# Shaping a minibinder against an Actinomyces acylphosphatase

The target is an acylphosphatase from Actinomyces, or possibly one domain of it. Its binding site combines an aromatic N-terminal segment, a glycine-containing loop leading into a helix, and a nearby tryptophan-bearing loop.

Target sequence: MERRFFDVFRRQPSNPEPAAEAPAARADGDRAAGGSGEANDAAPASDRHRTIHAIVSGRVQGVGFRWSCMEEGERLGLVGEVRNLDDGDVEVFAQGPADDVARMIAWLYHGPRWASVASVRITDMNPGSLRHRAFIMGN

Starting binder, 94 residues: SLSDLSRDERALLFDADEDINFLFKRHPKLKKALKEIVKALKGTKSEKAIKKAMKKKGYKKLSEKSSKSVKAYLKALSKDPGFRKELRKYRREQ

This is the structural model for those sequences.
Amino acid sequence: MERRFFDVFRRQPSNPEPAAEAPAARADGDRAAGGSGEANDAAPASDRHRTIHAIVSGRVQGVGFRWSCMEEGERLGLVGEVRNLDDGDVEVFAQGPADDVARMIAWLYHGPRWASVASVRITDMNPGSLRHRAFIMGN
Amino acid sequence: SLSDLSRDERALLFDADEDINFLFKRHPKLKKALKEIVKALKGTKSEKAIKKAMKKKGYKKLSEKSSKSVKAYLKALSKDPGFRKELRKYRREQ
């Protein structure tokens, strides 16, 4: 039983206030929209997947970038990996729904607090070409 | 504890290059968090796995004065499945 390990993450002084589930956007208006028709081409472009290779330059090694990138990739539900390169750059592979990959790209331009990102070079890869099952730190 | 660290502070603990003594001087909460992690893992399967990984890298034990031994410990911890599971759970509850 490893309850002490769990306590590392749940520390608070004493009485946790329980209340706060996510505010329920229980917008369950089950109202059928009249005239539903139908015929629009609202294609589910948001279902598209995207796979990228990124090279991030600047003061980006040794400042928490890889760890933060891994946490961001996990938060976004992406798979891929982040690595330090010998030339001081950080290399990122990311794959997932196109909107979430776009959010990752936006994050790469900023990084964690102590990083100073000078440039990000993005190359699209064939969708689905990564075999990763999670977002990991490669090194 | 880790719950007292911002996301960026957690990232420094696991991914900073500078000497650990200088890091802990500038960020005392990181040193405290490490001590609490070590204490929390005592007697657990995670502790055994981390000690084994450190031995493979030539470190018989964690020495808080040795920056290399601290970084070896943190690298092993960052890959530990129990720790990763708890960190993901913590993030979801935020």

Every gain, loss or lack of effect described here is estimated by computation, as is every structure, and none is measured. Swaps always refer to the binder and are made on the parent sequence, the best design so far.

## The central loop and its flanking helices

The first design combines S1->R, D15->E and E86->S, and is predicted to weaken binding greatly. In the binder's central loop, D15 hydrogen-bonds to the target backbone from V63 to W67 and forms a salt bridge with target R66. Glutamate keeps that bridge but loses the main-chain bonds to V63 and G64. Serine 86 gives up target F5 and F6, and the binder shifts.

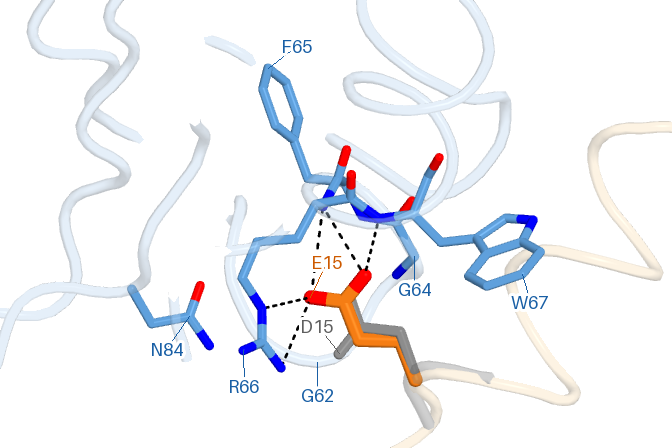
D15->E beside target G64, F65, R66 and W67, with the old side chain gray, the new one orange and target residues blue. Dashes in these pictures mark polar contacts in a single prediction; the discussion ignores those that don't recur across predictions.

With D15->L alone, the modelled interaction gets much weaker. No reliable binding arrangement emerges. Leucine is close to aspartate in size, but its side chain can neither accept hydrogen bonds nor pair with target R66, which suggests that polar chemistry matters here.

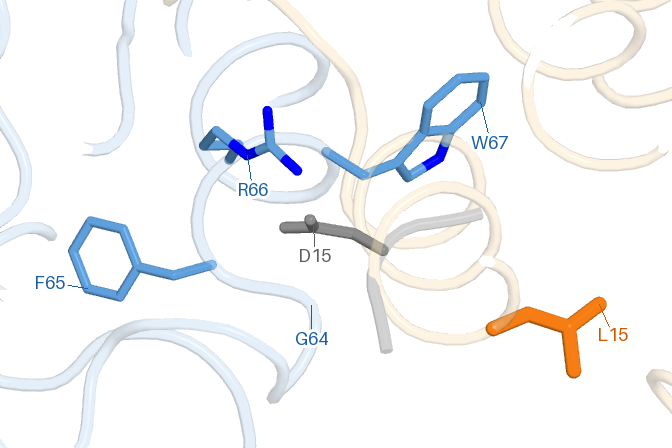
D15->L with target G64, F65, R66 and W67.

Together, D8->S, A11->R and E93->D are predicted to be very harmful. The binder's placement becomes uncertain. In the parent's first helix, D8 rests against target P112, R113 and W114, and A11 against target G64 and W67. Shortening the former or crowding the latter could explain the loss, whereas binder E93 only grazes the target.

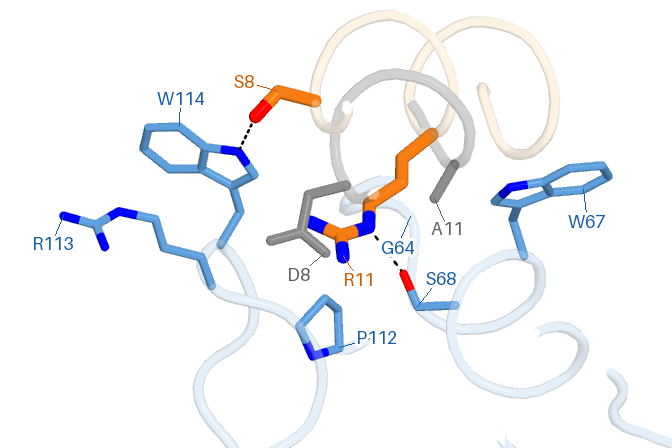
A11->R and D8->S near target G64, W67, R113 and W114.

The modelled interface deteriorates sharply with D15->E, A16->H and F83->Q. Glutamate again reaches target R66 but loses hydrogen bonds to V63 and W67, so the right charge may be insufficient at the wrong length. Binder position 16 stays peripheral, while glutamine 83, in helix 6, keeps target F5 and loses F9 as the binder moves.

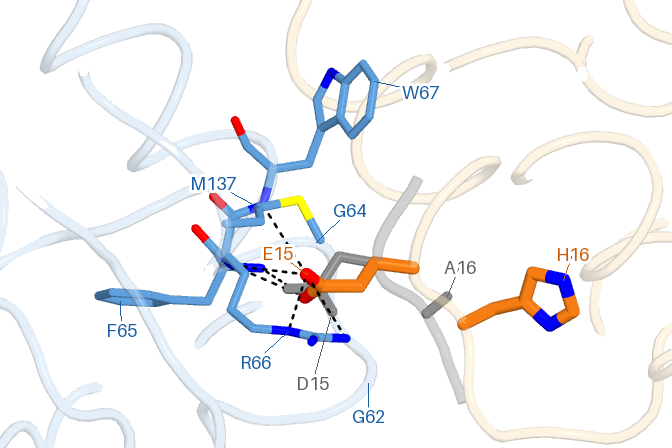
D15->E and A16->H beside target G62, G64, R66 and W67.

Y90->F is predicted to be harmless, with no clear gain. Either ring at this helix 6 position lies against target F9, so the hydroxyl seems dispensable. Hydrogen bonds from binder S3 and K75 disappear at little apparent cost. The starting binder remains the parent sequence.

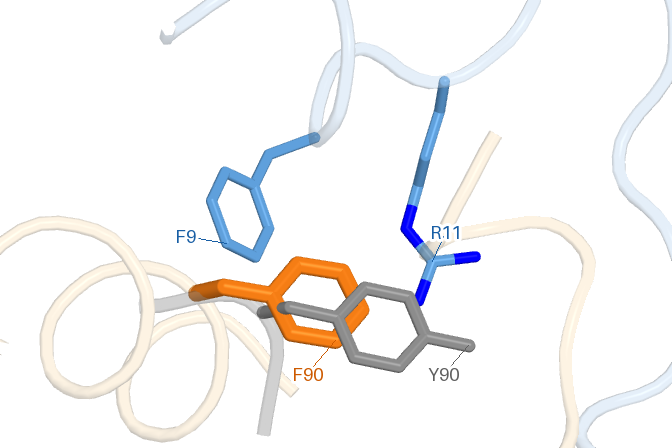
Y90->F beside target F9 and R11.

Combining L12->K, A16->I and L87->A makes the modelled interaction far weaker. There is no dependable complex to inspect. In the parent, L12 meets target V63 and W114, and L87 meets target F9 and W67. Putting a charge in one hydrophobic patch and trimming the other are both plausible costs.

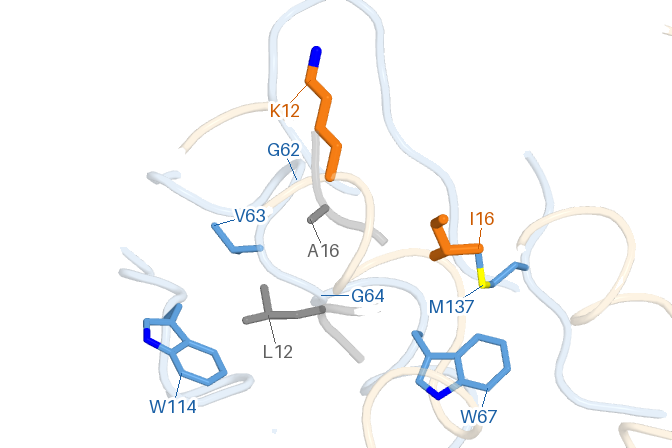
L12->K and A16->I with target G62, V63 and W114.

A40->K, K45->E and L87->M leave predicted binding about the same. Methionine 87 loses leucine's packing against target F9 and W67, and neither of the other new residues holds a contact. New salt bridges from binder R7 and R88 to target E72 and E74, respectively, may compensate. These swaps are not kept.

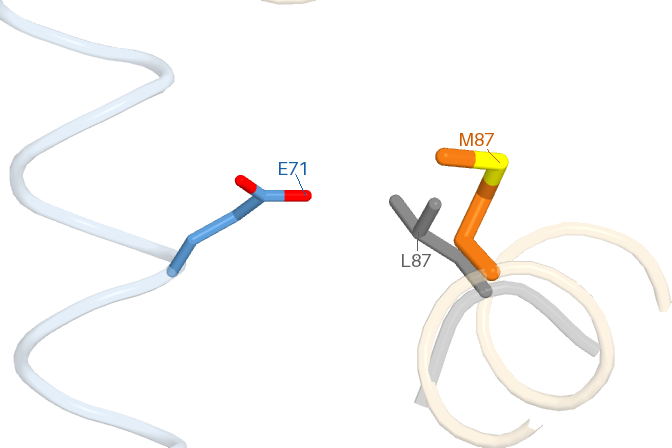
L87->M near target E71.

## The first helix and the rim of the interface

On its own, E9->M is predicted to weaken binding substantially. Binder E9 only brushes target W114, and methionine finds no lasting partner. The binder shifts, and its L2 and S3 lose contacts with the target's N-terminal segment. The local contacts do not explain this movement.

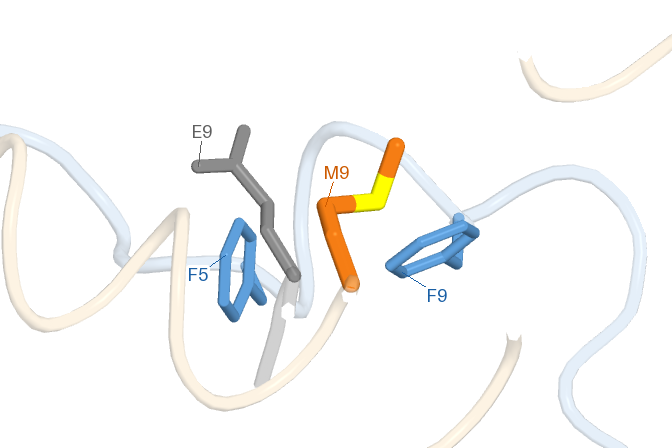
E9->M with target F5 and F9.

For L12->M, E36->L and K42->A, the modelled interface deteriorates severely. The binder cannot be placed with confidence. Of the original residues, only L12 has substantial contacts, with target V63 and W114. Flexible methionine may fit there less well than branched leucine, though the other swaps could disturb the binder itself.

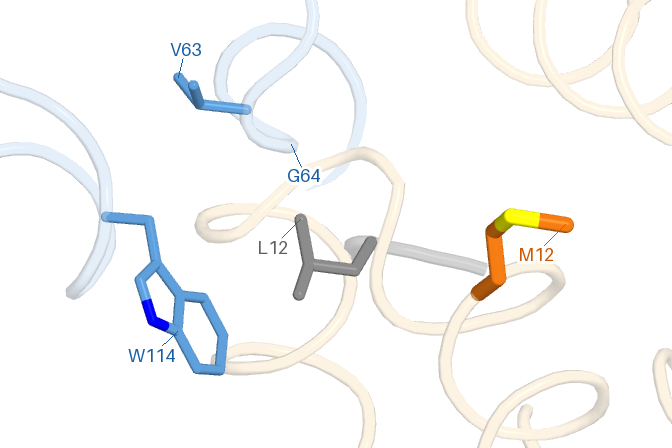
L12->M beside target V63, G64 and W114.

The single swap T44->Y is predicted to be very harmful. Binder T44 lies in a loop and has no persistent target contact in the parent, and the variant yields no trustworthy arrangement. A bulky ring might disrupt the loop, but the contacts offer no explanation.

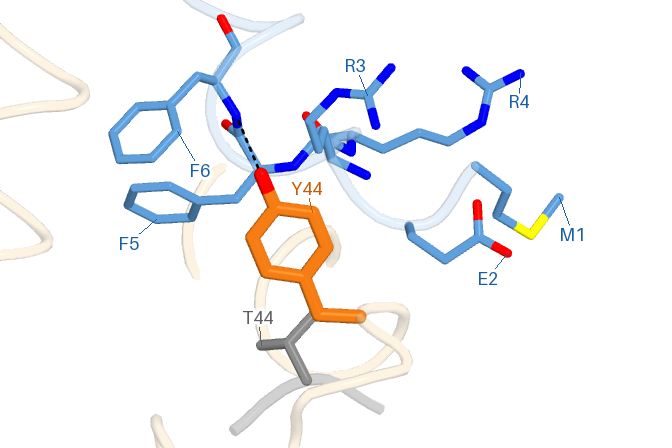
T44->Y near target residues M1 through F6.

## The central loop and the aromatic patch

With D15->N, R84->K and E86->F, the modelled interaction gets much weaker. Asparagine resembles aspartate but lacks its charge, and position 15 loses its salt bridge to target R66 along with some backbone bonds. Lysine 84 loses target M70 and E74. In the shifted complex, binder D17 pairs with R66 and binder F86 gains target F9, apparently without making up the difference.

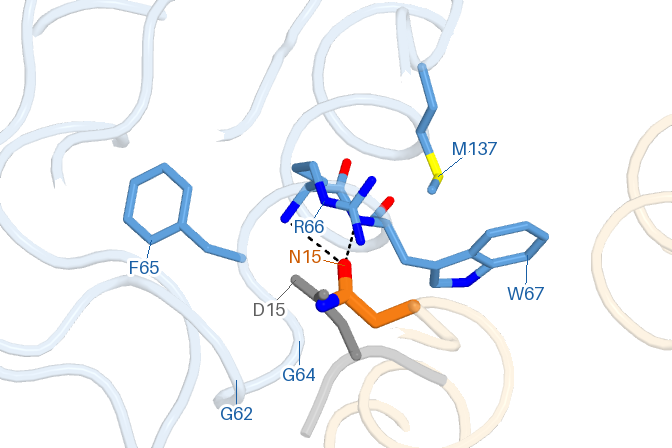
D15->N with target G64, F65, R66 and W67.

D17->G is predicted to strengthen binding. This loop position keeps its main-chain hydrogen bond to target G62 while giving up its packing there. Glycine allows backbone angles that other residues disfavor, so it may let the loop settle more comfortably. Elsewhere, binder E9 gains packing with target W114, and binder Y90 with target R10. This design becomes the parent sequence.

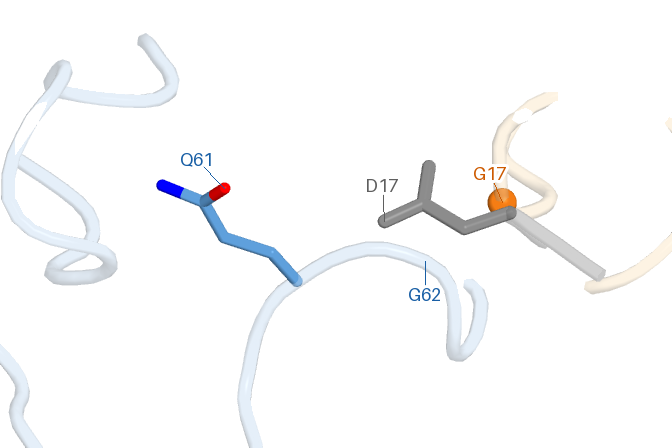
D17->G beside target Q61 and G62.

The modelled interface deteriorates with R7->W, K75->M and F83->I. Tryptophan removes the salt bridges that binder R7 makes to target E71 and E72, and methionine loses a hydrogen bond to target N139. Isoleucine 83, like glutamine earlier, keeps target F5 but not F9, suggesting that phenylalanine spans this pair better. Any of these losses could contribute.

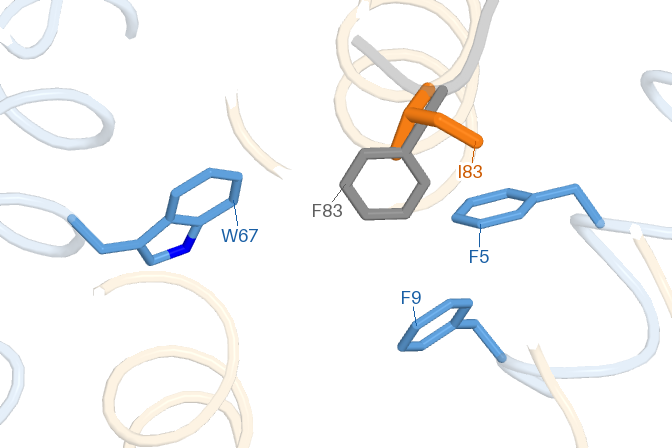
F83->I with target F5, F9 and W67.

D15->Y, K75->T and E86->Y are together predicted to weaken binding greatly. The resulting geometry is too uncertain to read. Tyrosine at 15 replaces a compact carboxylate with a large neutral ring, probably a poor partner for the target backbone and R66, although this design does not isolate it.

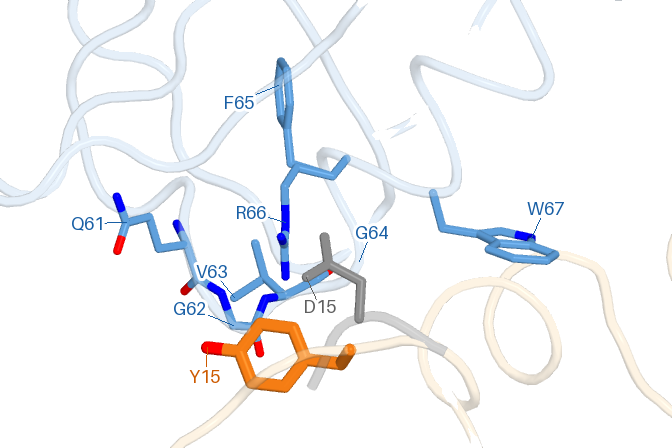
D15->Y beside target residues Q61 through W67.

When L2->K, S3->Y and R91->Y come together, the modelled interaction gets far weaker. No convincing complex results. In the parent, L2 lies against target V8 and F9, S3 makes a main-chain bond to V8, and R91 pairs with target E71 and E74. The swaps may therefore cost both hydrophobic packing and charge pairing.

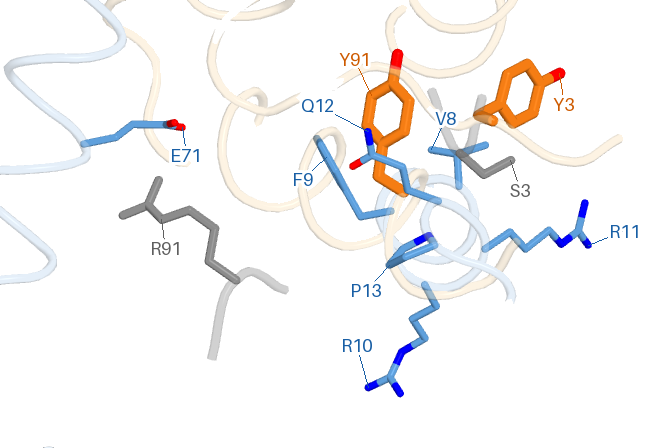
S3->Y and R91->Y with target V8, F9, R10 and E71.

The combination A16->P, E86->Q and Y90->M is predicted to be helpful. Glutamine 86 touches target F5, F6 and F9, where glutamate reaches only F6, so a neutral side chain may suit this aromatic patch better. Methionine 90 still covers target F9 but loses R10 and a backbone hydrogen bond. Proline 16 hardly meets the target and might instead stiffen the loop. The contributions cannot be separated, and all three swaps join G17 in the parent sequence.

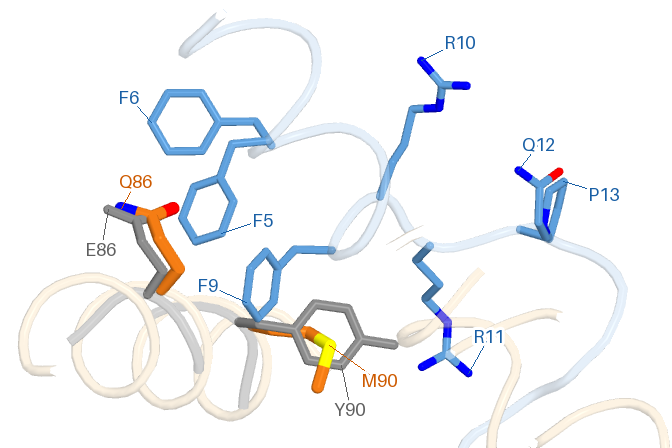
Y90->M and E86->Q near target F5, F6, F9 and R10.

## Around target W67

With D15->W, K39->Q and L87->I, the modelled interface deteriorates greatly. The binder's position is unresolved. Tryptophan cannot reproduce the salt bridge from binder D15 to target R66 and may be too large for the site. Isoleucine could also alter the packing of position 87 against target W67, while binder K39 is marginal to the interface.

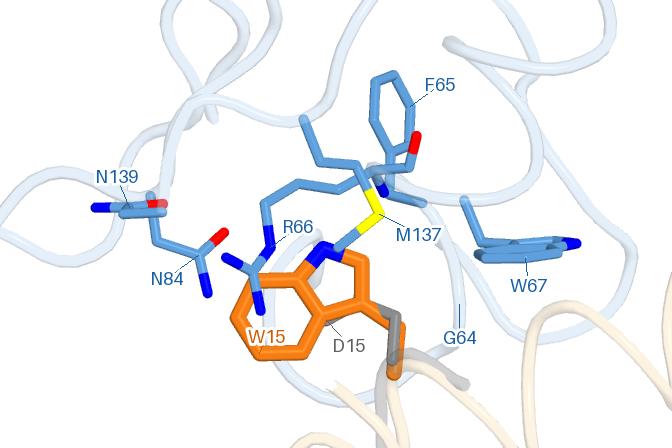
D15->W with target G64, F65, R66 and W67.

F14->L, L74->I and P81->I make the modelled interaction stronger. Leucine 14 preserves the contact with target W67, so an aromatic ring appears unnecessary. Binder positions 74 and 81 have no sustained target contact before or after. Binder R84 gains packing with target W67 and M70, and binder R88 pairs with target E74, perhaps because helix 6 settles differently. No single swap can be credited, and all three enter the parent sequence.

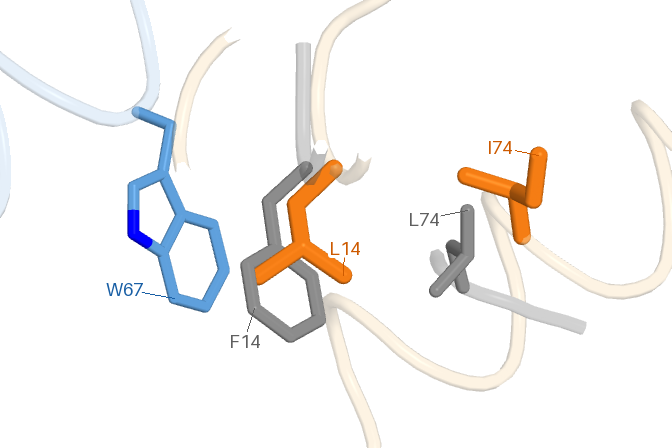
F14->L and L74->I with target W67.

L14->P is predicted to be very harmful. Leucine at the end of the binder's first helix rests against target W67, and with proline there the complex is no longer reliably modelled. Proline lacks a backbone amide hydrogen and may distort the helix immediately before binder D15.

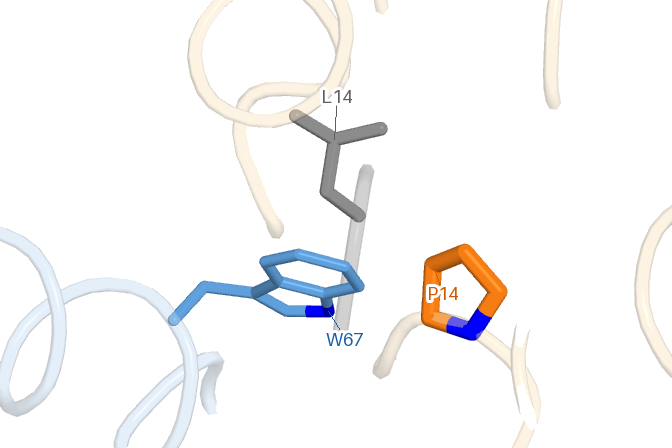
L14->P beside target W67.

## What this target wants from a binder

The best design carries F14->L, A16->P, D17->G, L74->I, P81->I, E86->Q and Y90->M. It is predicted to bind much more strongly than the starting binder, with a confidently modelled interface.

Final sequence: SLSDLSRDERALLLDPGEDINFLFKRHPKLKKALKEIVKALKGTKSEKAIKKAMKKKGYKKLSEKSSKSVKAYIKALSKDIGFRKQLRKMRREQ

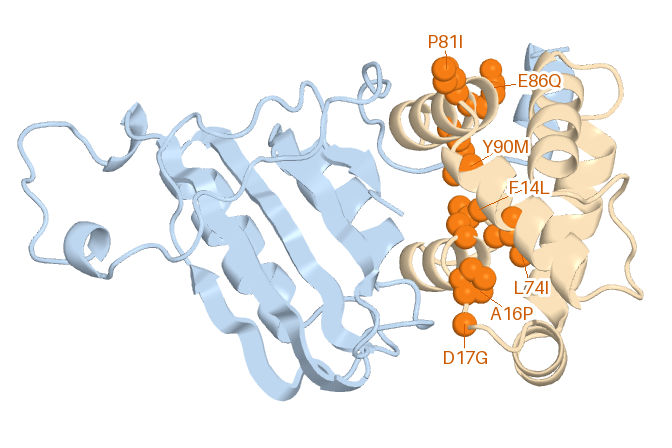
The whole final complex, with the target pale blue, the binder pale orange and side chains that differ from the start as orange spheres.

The predictions favor aspartate at binder position 15, where it meets the target backbone around G64 to R66 and pairs with R66. Every design replacing it fares much worse, although only leucine is tested alone. Nearby in the binder, glycine is favored at 17 and proline is compatible with 16.

Around this polar anchor, the favored binder keeps D8 against target P112 to W114, a small A11 and a hydrophobic L14 against target W67, and L12 against target V63 and W114. Binder L2, F83, L87 and M90 supply nonpolar surface to the target's F5 and F9 patch, joined by neutral Q86, with some latitude at 87 and 90. Positive side chains at binder 84, 88 and 91 complement the acidic patch formed by target E71 and E74.

The predictions argue against proline at binder 14, methionine at 9 and tyrosine at 44, the latter two showing that positions with little contact can still matter. More tentatively, because the evidence comes from combined swaps, they discourage adding bulk at 11, placing a charge at 2, or replacing L12 or F83.